Q: The target is a putative translation initiation inhibitor from Blattabacterium: MKPKTFSIKKISSFGPYSTCVLIENFLFISGQIAVDPDTGKLVDETIEMETERVMKNLQIILSEIGIDFQHVIKSSLFVRNMEDLSKINYSYSKFFPREYYPARETIQVSGLPKNANIEISLIAYKKN

The starting minibinder is: GPIDVDEVEEAFERMQRSYYAAKSGEDPDNVFFRGMSPESFAALQREMRELIAALREQQEANQ

A model of the two together, with the target as the first chain:
Amino acid sequence: MKPKTFSIKKISSFGPYSTCVLIENFLFISGQIAVDPDTGKLVDETIEMETERVMKNLQIILSEIGIDFQHVIKSSLFVRNMEDLSKINYSYSKFFPREYYPARETIQVSGLPKNANIEISLIAYKKN
Amino acid sequence: GPIDVDEVEEAFERMQRSYYAAKSGEDPDNVFFRGMSPESFAALQREMRELIAALREQQEANQ
């Protein structure tokens, strides 16, 4: 079966990449930052609000594909400051039902697009 | 529904077969995999194997 790329109507790619790629039931979802799809501006007043915006952007992508956060098998968090982790977890955890959490990695980085403080990418599994 | 790790592993095996079919010329219309270097695919394989192993470990801990 050939890989299939998706354009997500509310979440535009900002460069030479696909928002989502489907390969044999695996969905590889490009890293999201907290750009509000309605205003085009980065939401970064607090790390809690920034993380919530990232998760809402991911939620839009998952919803357009017809799945939700319980279908996510891995999340990758790229953060500017590891000291933010407890606040990030607070916003992040609200999106997962019944304490289900995917495999996760968290890495501190020296820089992210648009000077964001967090970026999250996902791998999900969609049953036929 | 909950993730079935056996199904995930079977899907990963299909993905690997799809890659090799594209590289061998058996599926010439799979331009995505035809363009993927063996090194890039090997990296993807390592990541997926680690993920599947982690999912199985979690599944066994919950039994």
């Amino acid at each position: 079966m050939k890989p299939k790329t998706f354009s997500i109507k509310k979440i535009s790619s900002f460069g030479p990449y696909s928002t989502c790629v489907l390969i044999e039931n695996f969905l590889f979802i490009s890293g999201q930052i907290a750009v509000d799809p309605d205003t085009g501006k980065l939401v970064d007043e607090t790390i809690e609000m920034e993380t919530e915006r990232v998760m809402k952007n991911l939620q839009i992508i998952l919803s357009e594909i017809g799945i939700d956060f319980q279908h996510v098998i891995k999340s990758s968090l790229f953060v500017r400051n590891m000291e933010d982790l407890s606040k990030i977890n607070y916003s992040y955890s609200k999106f997962f039902p019944r304490e289900y959490y995917p495999a996760r990695e968290t890495i501190q980085v020296s820089g992210l697009p648009k000077n964001a403080n967090i970026e999250i990418s996902l791998i999900a599994y969609k049953k036929n | 529904g909950p993730i079935d790790v056996d199904e995930v592993e079977e899907a990963f095996e299909r993905m690997q077969r799809s890659y090799y079919a594209a590289k061998s010329g058996e599926d010439p219309d799979n331009v995505f995999f035809r363009g993927m270097s063996p090194e890039s695919f090997a990296a993807l394989q390592r990541e997926m194997r680690e993920l599947i192993a982690a999912l199985r470990e979690q599944q066994e801990a919950n039994q």

A: All structures and binding outcomes here are computed predictions, with no experiments behind them.

Q: Is the predicted effect of binder mutations Pro2Val and Ala11Ser on affinity positive, negative, or null?

A: Positive, so this candidate becomes the parent. The starting design has no reliable placement, but now Ser11, in helix 1, hydrogen-bonds to target Asn25 and Tyr125 and rests against Phe26. Val2 makes no lasting contact, so the new hydroxyl plausibly helps, though neither mutation is tested alone.

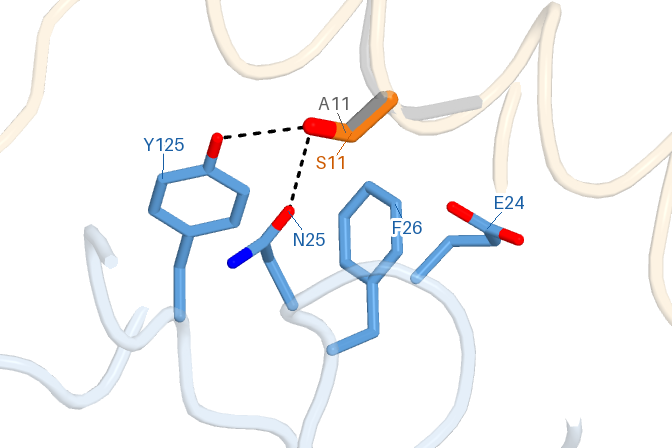
Ala11Ser, with the old side chain gray, the new one orange, and target Glu24, Asn25, Phe26 and Tyr125 blue. Only one of the repeated predictions is pictured each time, with dashes for its possible hydrogen bonds; the text goes by what most predictions agree on, which may be fewer bonds.

Q: In what direction, if any, would Val8Tyr and Asp27Ser move predicted binding?

A: Downward. The parent's Val8 nestles against target Phe26 and Tyr125, while its loop residue Asp27 has no steady partner. The candidate no longer docks convincingly, perhaps because tyrosine is too bulky for valine's space.

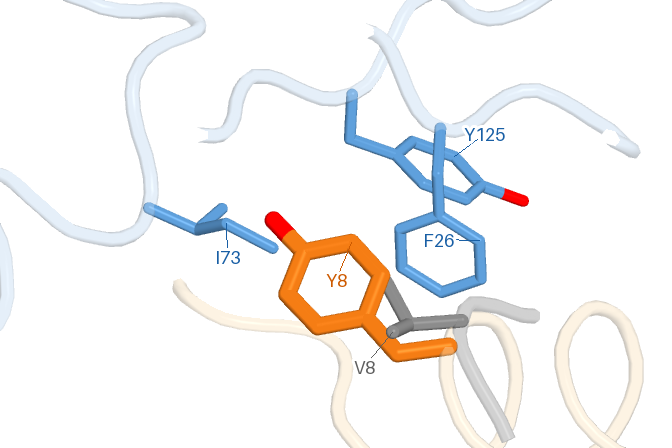
Val8Tyr beside target Phe26, Ile73 and Tyr125.

Q: What's the expected binding outcome of Met48Leu and Gln58Arg?

A: An improvement, and both carry forward. In helix 3, Leu48 keeps methionine's contact with target Phe26. Gln58 only grazes target Tyr101, whereas the longer arginine hydrogen-bonds to its backbone. Binder Met15 also gains target Phe28, while binder Ile3 leaves Ile73.

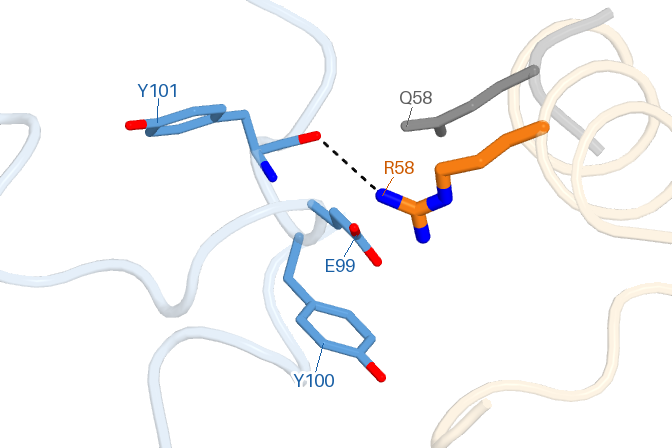
Gln58Arg with target Glu99, Tyr100 and Tyr101.

Q: How is the computed favourability of binding affected by Leu48Met and Glu57Ala?

A: It goes down. Either residue at 48 touches target Phe26, and neither residue at 57 engages the target steadily, so the contacts leave this unexplained.

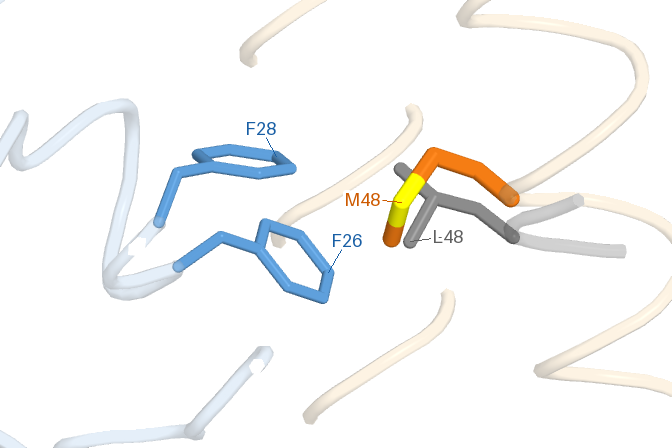
Leu48Met near target Phe26 and Phe28.

Q: Do Phe33Leu and Arg58Glu have a positive, negative, or null effect on modelled affinity?

A: Negative. Phe33, in helix 2, lies against target Ile23, while leucine meets Pro3 instead. Glutamate at 58 cannot donate arginine's hydrogen bond to the target's Tyr101 backbone and finds no other partner. Either loss could matter.

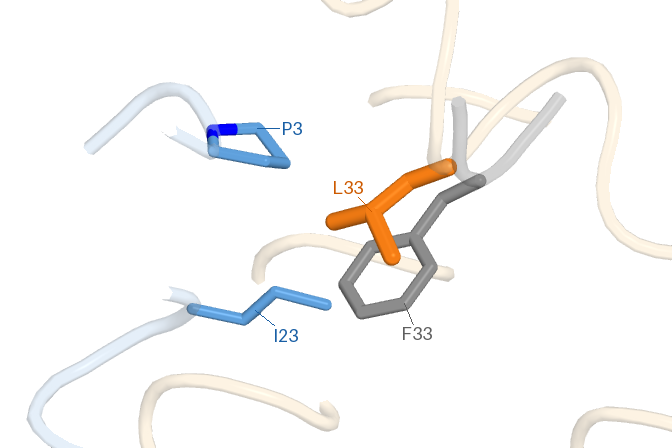
Phe33Leu with target Pro3 and Ile23.

Q: Which way, if any, would Glu47Tyr move predicted binding?

A: Sharply downward. Glu47, in helix 3, forms a salt bridge with target Lys74, though it sits near the like-charged Glu105. Tyrosine hydrogen-bonds to Lys74 and leans on it and target Ile123. The ring may suit this polar spot poorly, with nothing replacing the salt bridge.

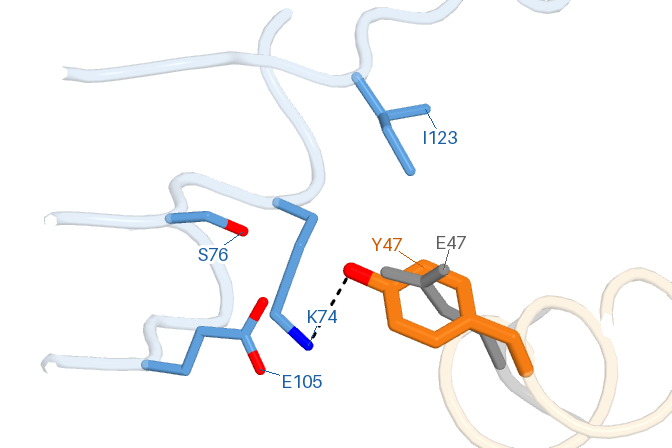
Glu47Tyr among target Lys74, Ser76, Glu105 and Ile123.

Q: What's the modelled binding outcome of Glu7Arg and Leu48Val?

A: A large reduction, with no dependable placement. In the parent, Glu7 hydrogen-bonds through its backbone to target Tyr125, and Leu48 touches target Phe26. Arginine may be repelled by the target's nearby Lys127, and valine may be too short to reach Phe26.

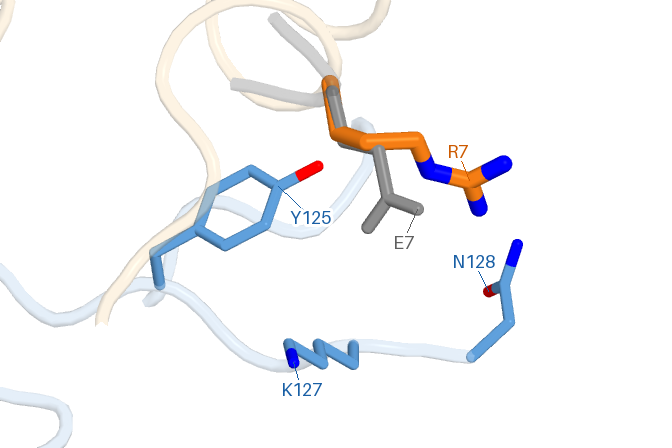
Glu7Arg near target Tyr125, Lys127 and Asn128.

Q: How does the predicted favourability of binding respond to Phe12Ile, Glu47Tyr and Leu51Glu?

A: It falls steeply, and the docking becomes uncertain. The parent's Phe12 contacts target Phe26, and its Leu51 lies against target Ile73 and Lys74. Glu47Tyr is already harmful alone, so any added cost of trimming position 12 or putting a charge beside Ile73 is unclear.

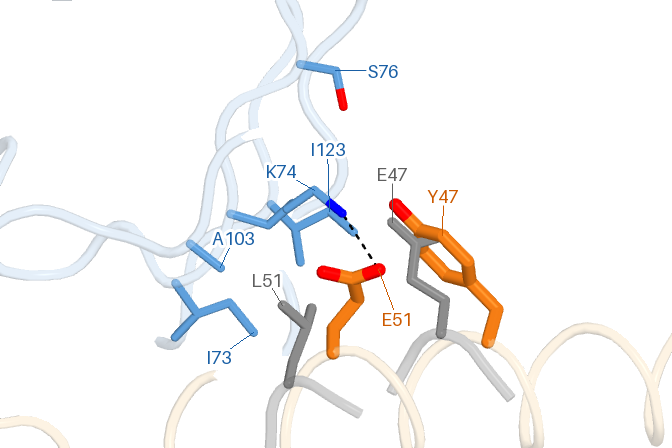
Leu51Glu and Glu47Tyr with target Ile73, Lys74, Ser76, Ala103 and Ile123.

Q: Is the expected effect of Ile3Ala and Arg14His on affinity positive, negative, or null?

A: Negative. Arg14 forms a salt bridge with target Glu24 and a hydrogen bond with Asn25. Histidine, shorter and mostly neutral, hydrogen-bonds to Glu24 but loses the charge pairing and Asn25. Binder position 3 trades target His71 for Tyr125, and other contacts shift too, so the cause is not isolated.

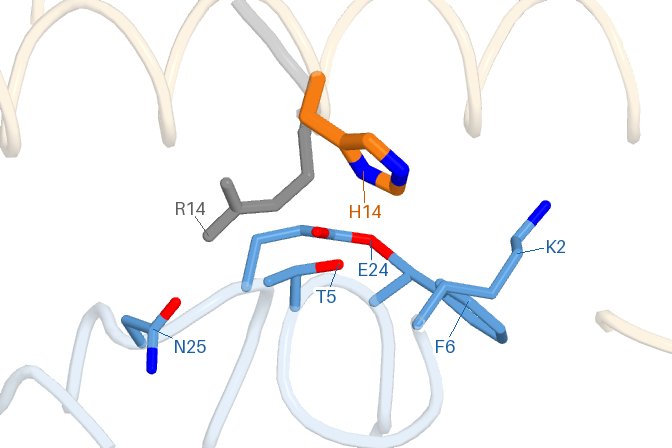
Arg14His with target residues including Glu24 and Asn25.

Q: In what direction, if any, would Asp29Leu and Leu44Ile shift computed binding?

A: Downward. The binder's loop residue Asp29 forms a salt bridge with target Lys2, which leucine merely brushes. Leu44 sits against target Phe28, which the differently branched isoleucine scarcely reaches, and binder Met15 loses that ring too. Charge and shape may both contribute.

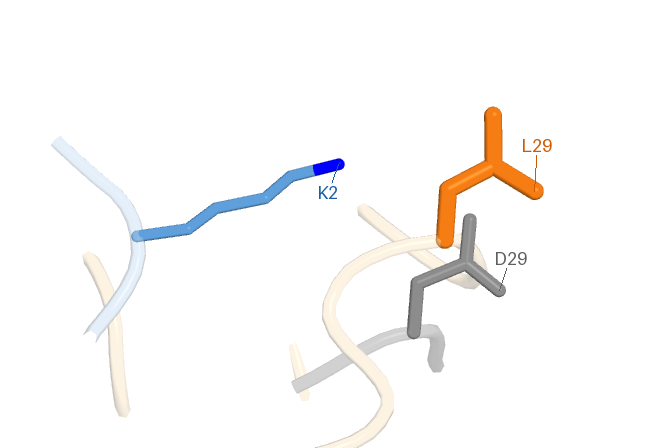
Asp29Leu beside target Lys2.

Q: What's the predicted binding outcome of Glu7Arg and Leu51His?

A: A large reduction, and no convincing complex emerges. Histidine brings a polar ring to where Leu51 meets target Ile73 and Lys74. Both candidates with Arg7 lose their placement, which casts suspicion on it, but each carries another mutation.

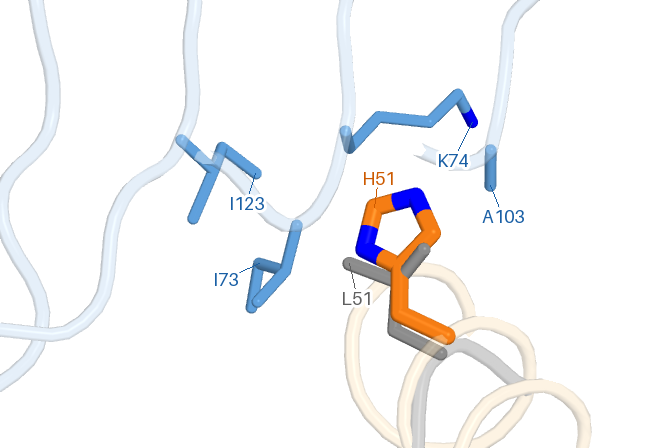
Leu51His among target Ile73, Lys74, Ala103 and Ile123.

Q: How is the modelled favourability of binding affected by Leu51Ala?

A: It goes up, giving a new parent. Alanine keeps target Ile73 and lets go of Lys74. Binder Glu47 and Leu48 now reach target Ile123, although binder Leu55 loses Ile73. The smaller side chain may let helix 3 settle closer.

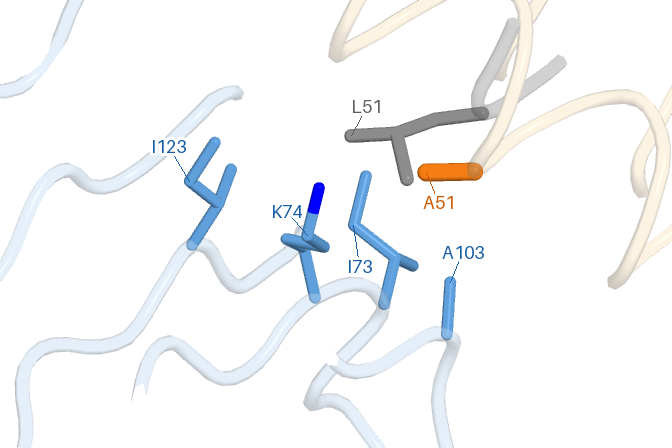
Leu51Ala among target Ile73, Lys74, Ala103 and Ile123.

Q: Are Phe12Arg and Asp27Tyr positive, negative, or null for predicted affinity?

A: Roughly null, so the parent stays. Arginine still lies against target Phe26, presumably using its hydrocarbon stem in place of the ring. Asp27's salt bridge to target Lys2, present in this parent, disappears, as does Ser11's bond to target Asn25, with little net effect.

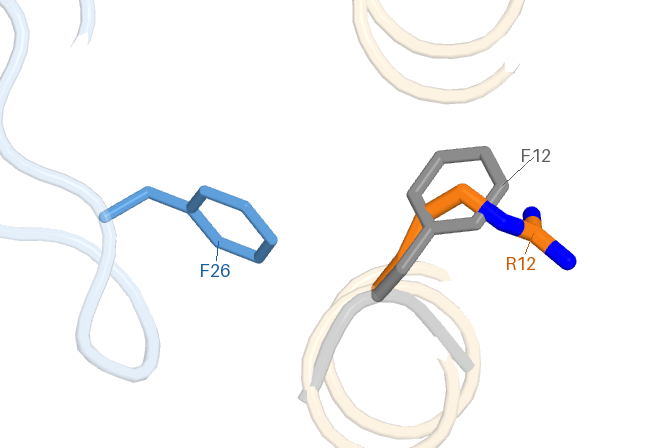
Phe12Arg beside target Phe26.

Q: Which way, if any, would Arg14Lys and Leu44Phe move expected binding?

A: Downward. Lysine preserves the salt bridge with target Glu24 but drops the hydrogen bond to Asn25, while phenylalanine retains target Phe28. Arginine's broad tip may be better at engaging neighbouring residues together, though extra bulk at 44 could also be responsible.

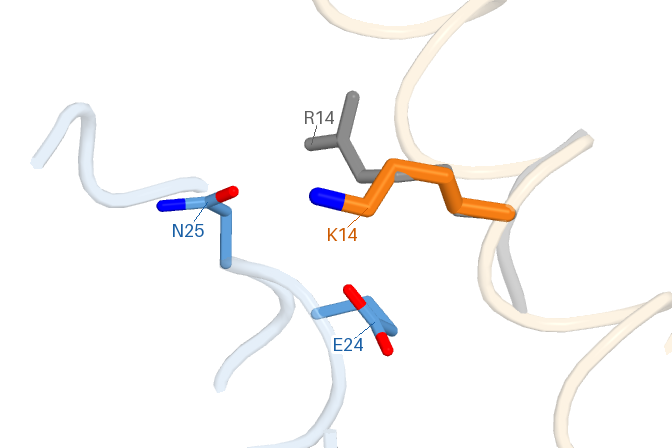
Arg14Lys with target Glu24 and Asn25.

Q: What's the computed binding outcome of Ala51Leu and Arg58Gln?

A: A large reduction. Both restore starting residues. Leu51 touches target Lys74 again, but binder Leu48 loses target Ile123. Gln58 gives up arginine's contact with target Tyr100 and its bond to the Tyr101 backbone. This fits the earlier preference for alanine and suggests that Arg58 matters too.

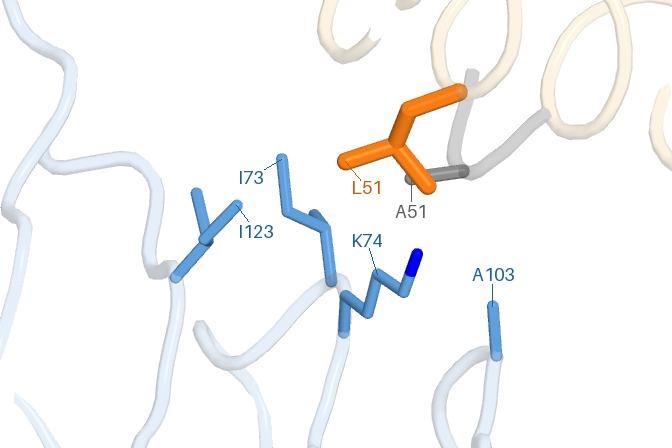
Ala51Leu among target Ile73, Lys74, Ala103 and Ile123.

Q: How do Glu7Asp and Glu47Gln affect the predicted favourability of binding?

A: It goes up, and both are kept. Asp7 retains the backbone hydrogen bond to target Tyr125 and this parent's salt bridge to target Lys127, and adds packing against Tyr125. Neutral Gln47 hydrogen-bonds to target Ser76 and Glu105, probably relieving repulsion. Binder Glu50 takes over the salt bridge with target Lys74, a compensation not seen with Tyr47.

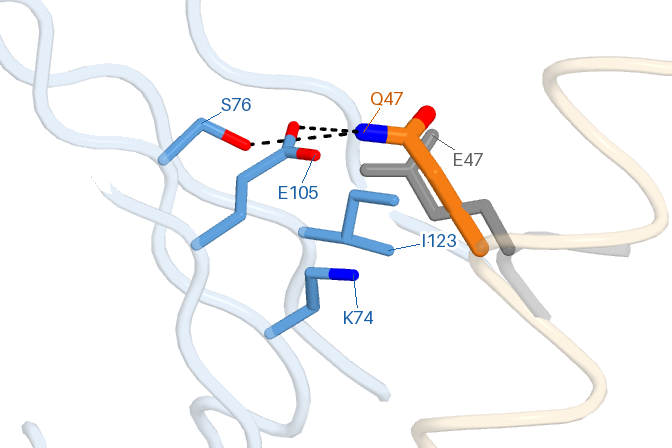
Glu47Gln among target Lys74, Ser76, Glu105 and Ile123.

Q: Is the modelled effect of Met15Leu, Tyr20Val and Ala54Asn on affinity positive, negative, or null?

A: Positive, and all three are kept. Leu15 stays against target Glu24 and exchanges Ile23 for Phe26 and Phe28, whose rings suit a branched hydrophobic side chain. Asn54 keeps target Ala103 and adds a hydrogen bond to the Tyr101 backbone. Position 20 has no steady contact either way. Their contributions cannot be separated.

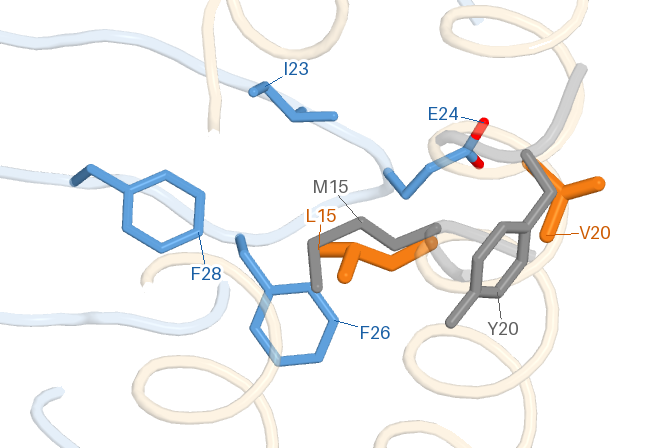
Met15Leu and Tyr20Val with target Ile23, Glu24, Phe26 and Phe28.

Q: Which design comes out best overall?

A: That last candidate, whose predicted interface is confident and far better than the starting design's: GVIDVDDVEESFERLQRSYVAAKSGEDPDNVFFRGMSPESFAALQRQLREAIANLRERQEANQ

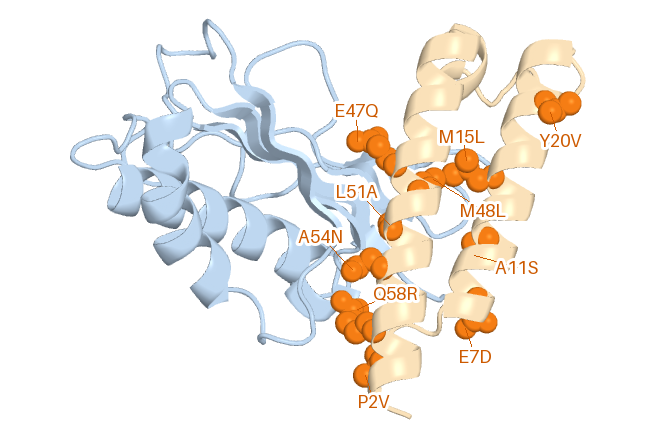
The final complex, with the target pale blue, the binder pale orange, and side chains that differ from the start as orange spheres.

Q: What does this target want from a binder?

A: The predictions favour hydrophobic cover for its strands. Binder Val8, Phe12, Leu15 and Leu48 gather around target Phe26, Leu15 and Leu44 cover target Phe28, and Phe32 and Phe33 meet target Ile23. Ala51 and Leu55 face target Ile73, and a small side chain at 51 is the only gain shown by a lone mutation.

Around that patch, they favour matched polar partners: an acid at 7 for target Lys127, a small hydroxyl at 11 for target Asn25 and Tyr125, and arginine at 14 for target Glu24 and Asn25. Acids at 29 and 50 pair with target Lys2 and Lys74, a neutral amide at 47 suits target Glu105, and binder Asn54 and Arg58 hold the backbone of the target's loop around Tyr101.

They disfavour tyrosine at 47 and leucine at 51. With less certainty, since these mutations come in combinations, they also argue against bulk at 8, positive charge at 7, large polar residues at 51, and giving up the acid at 29 or the arginine at 14 or 58.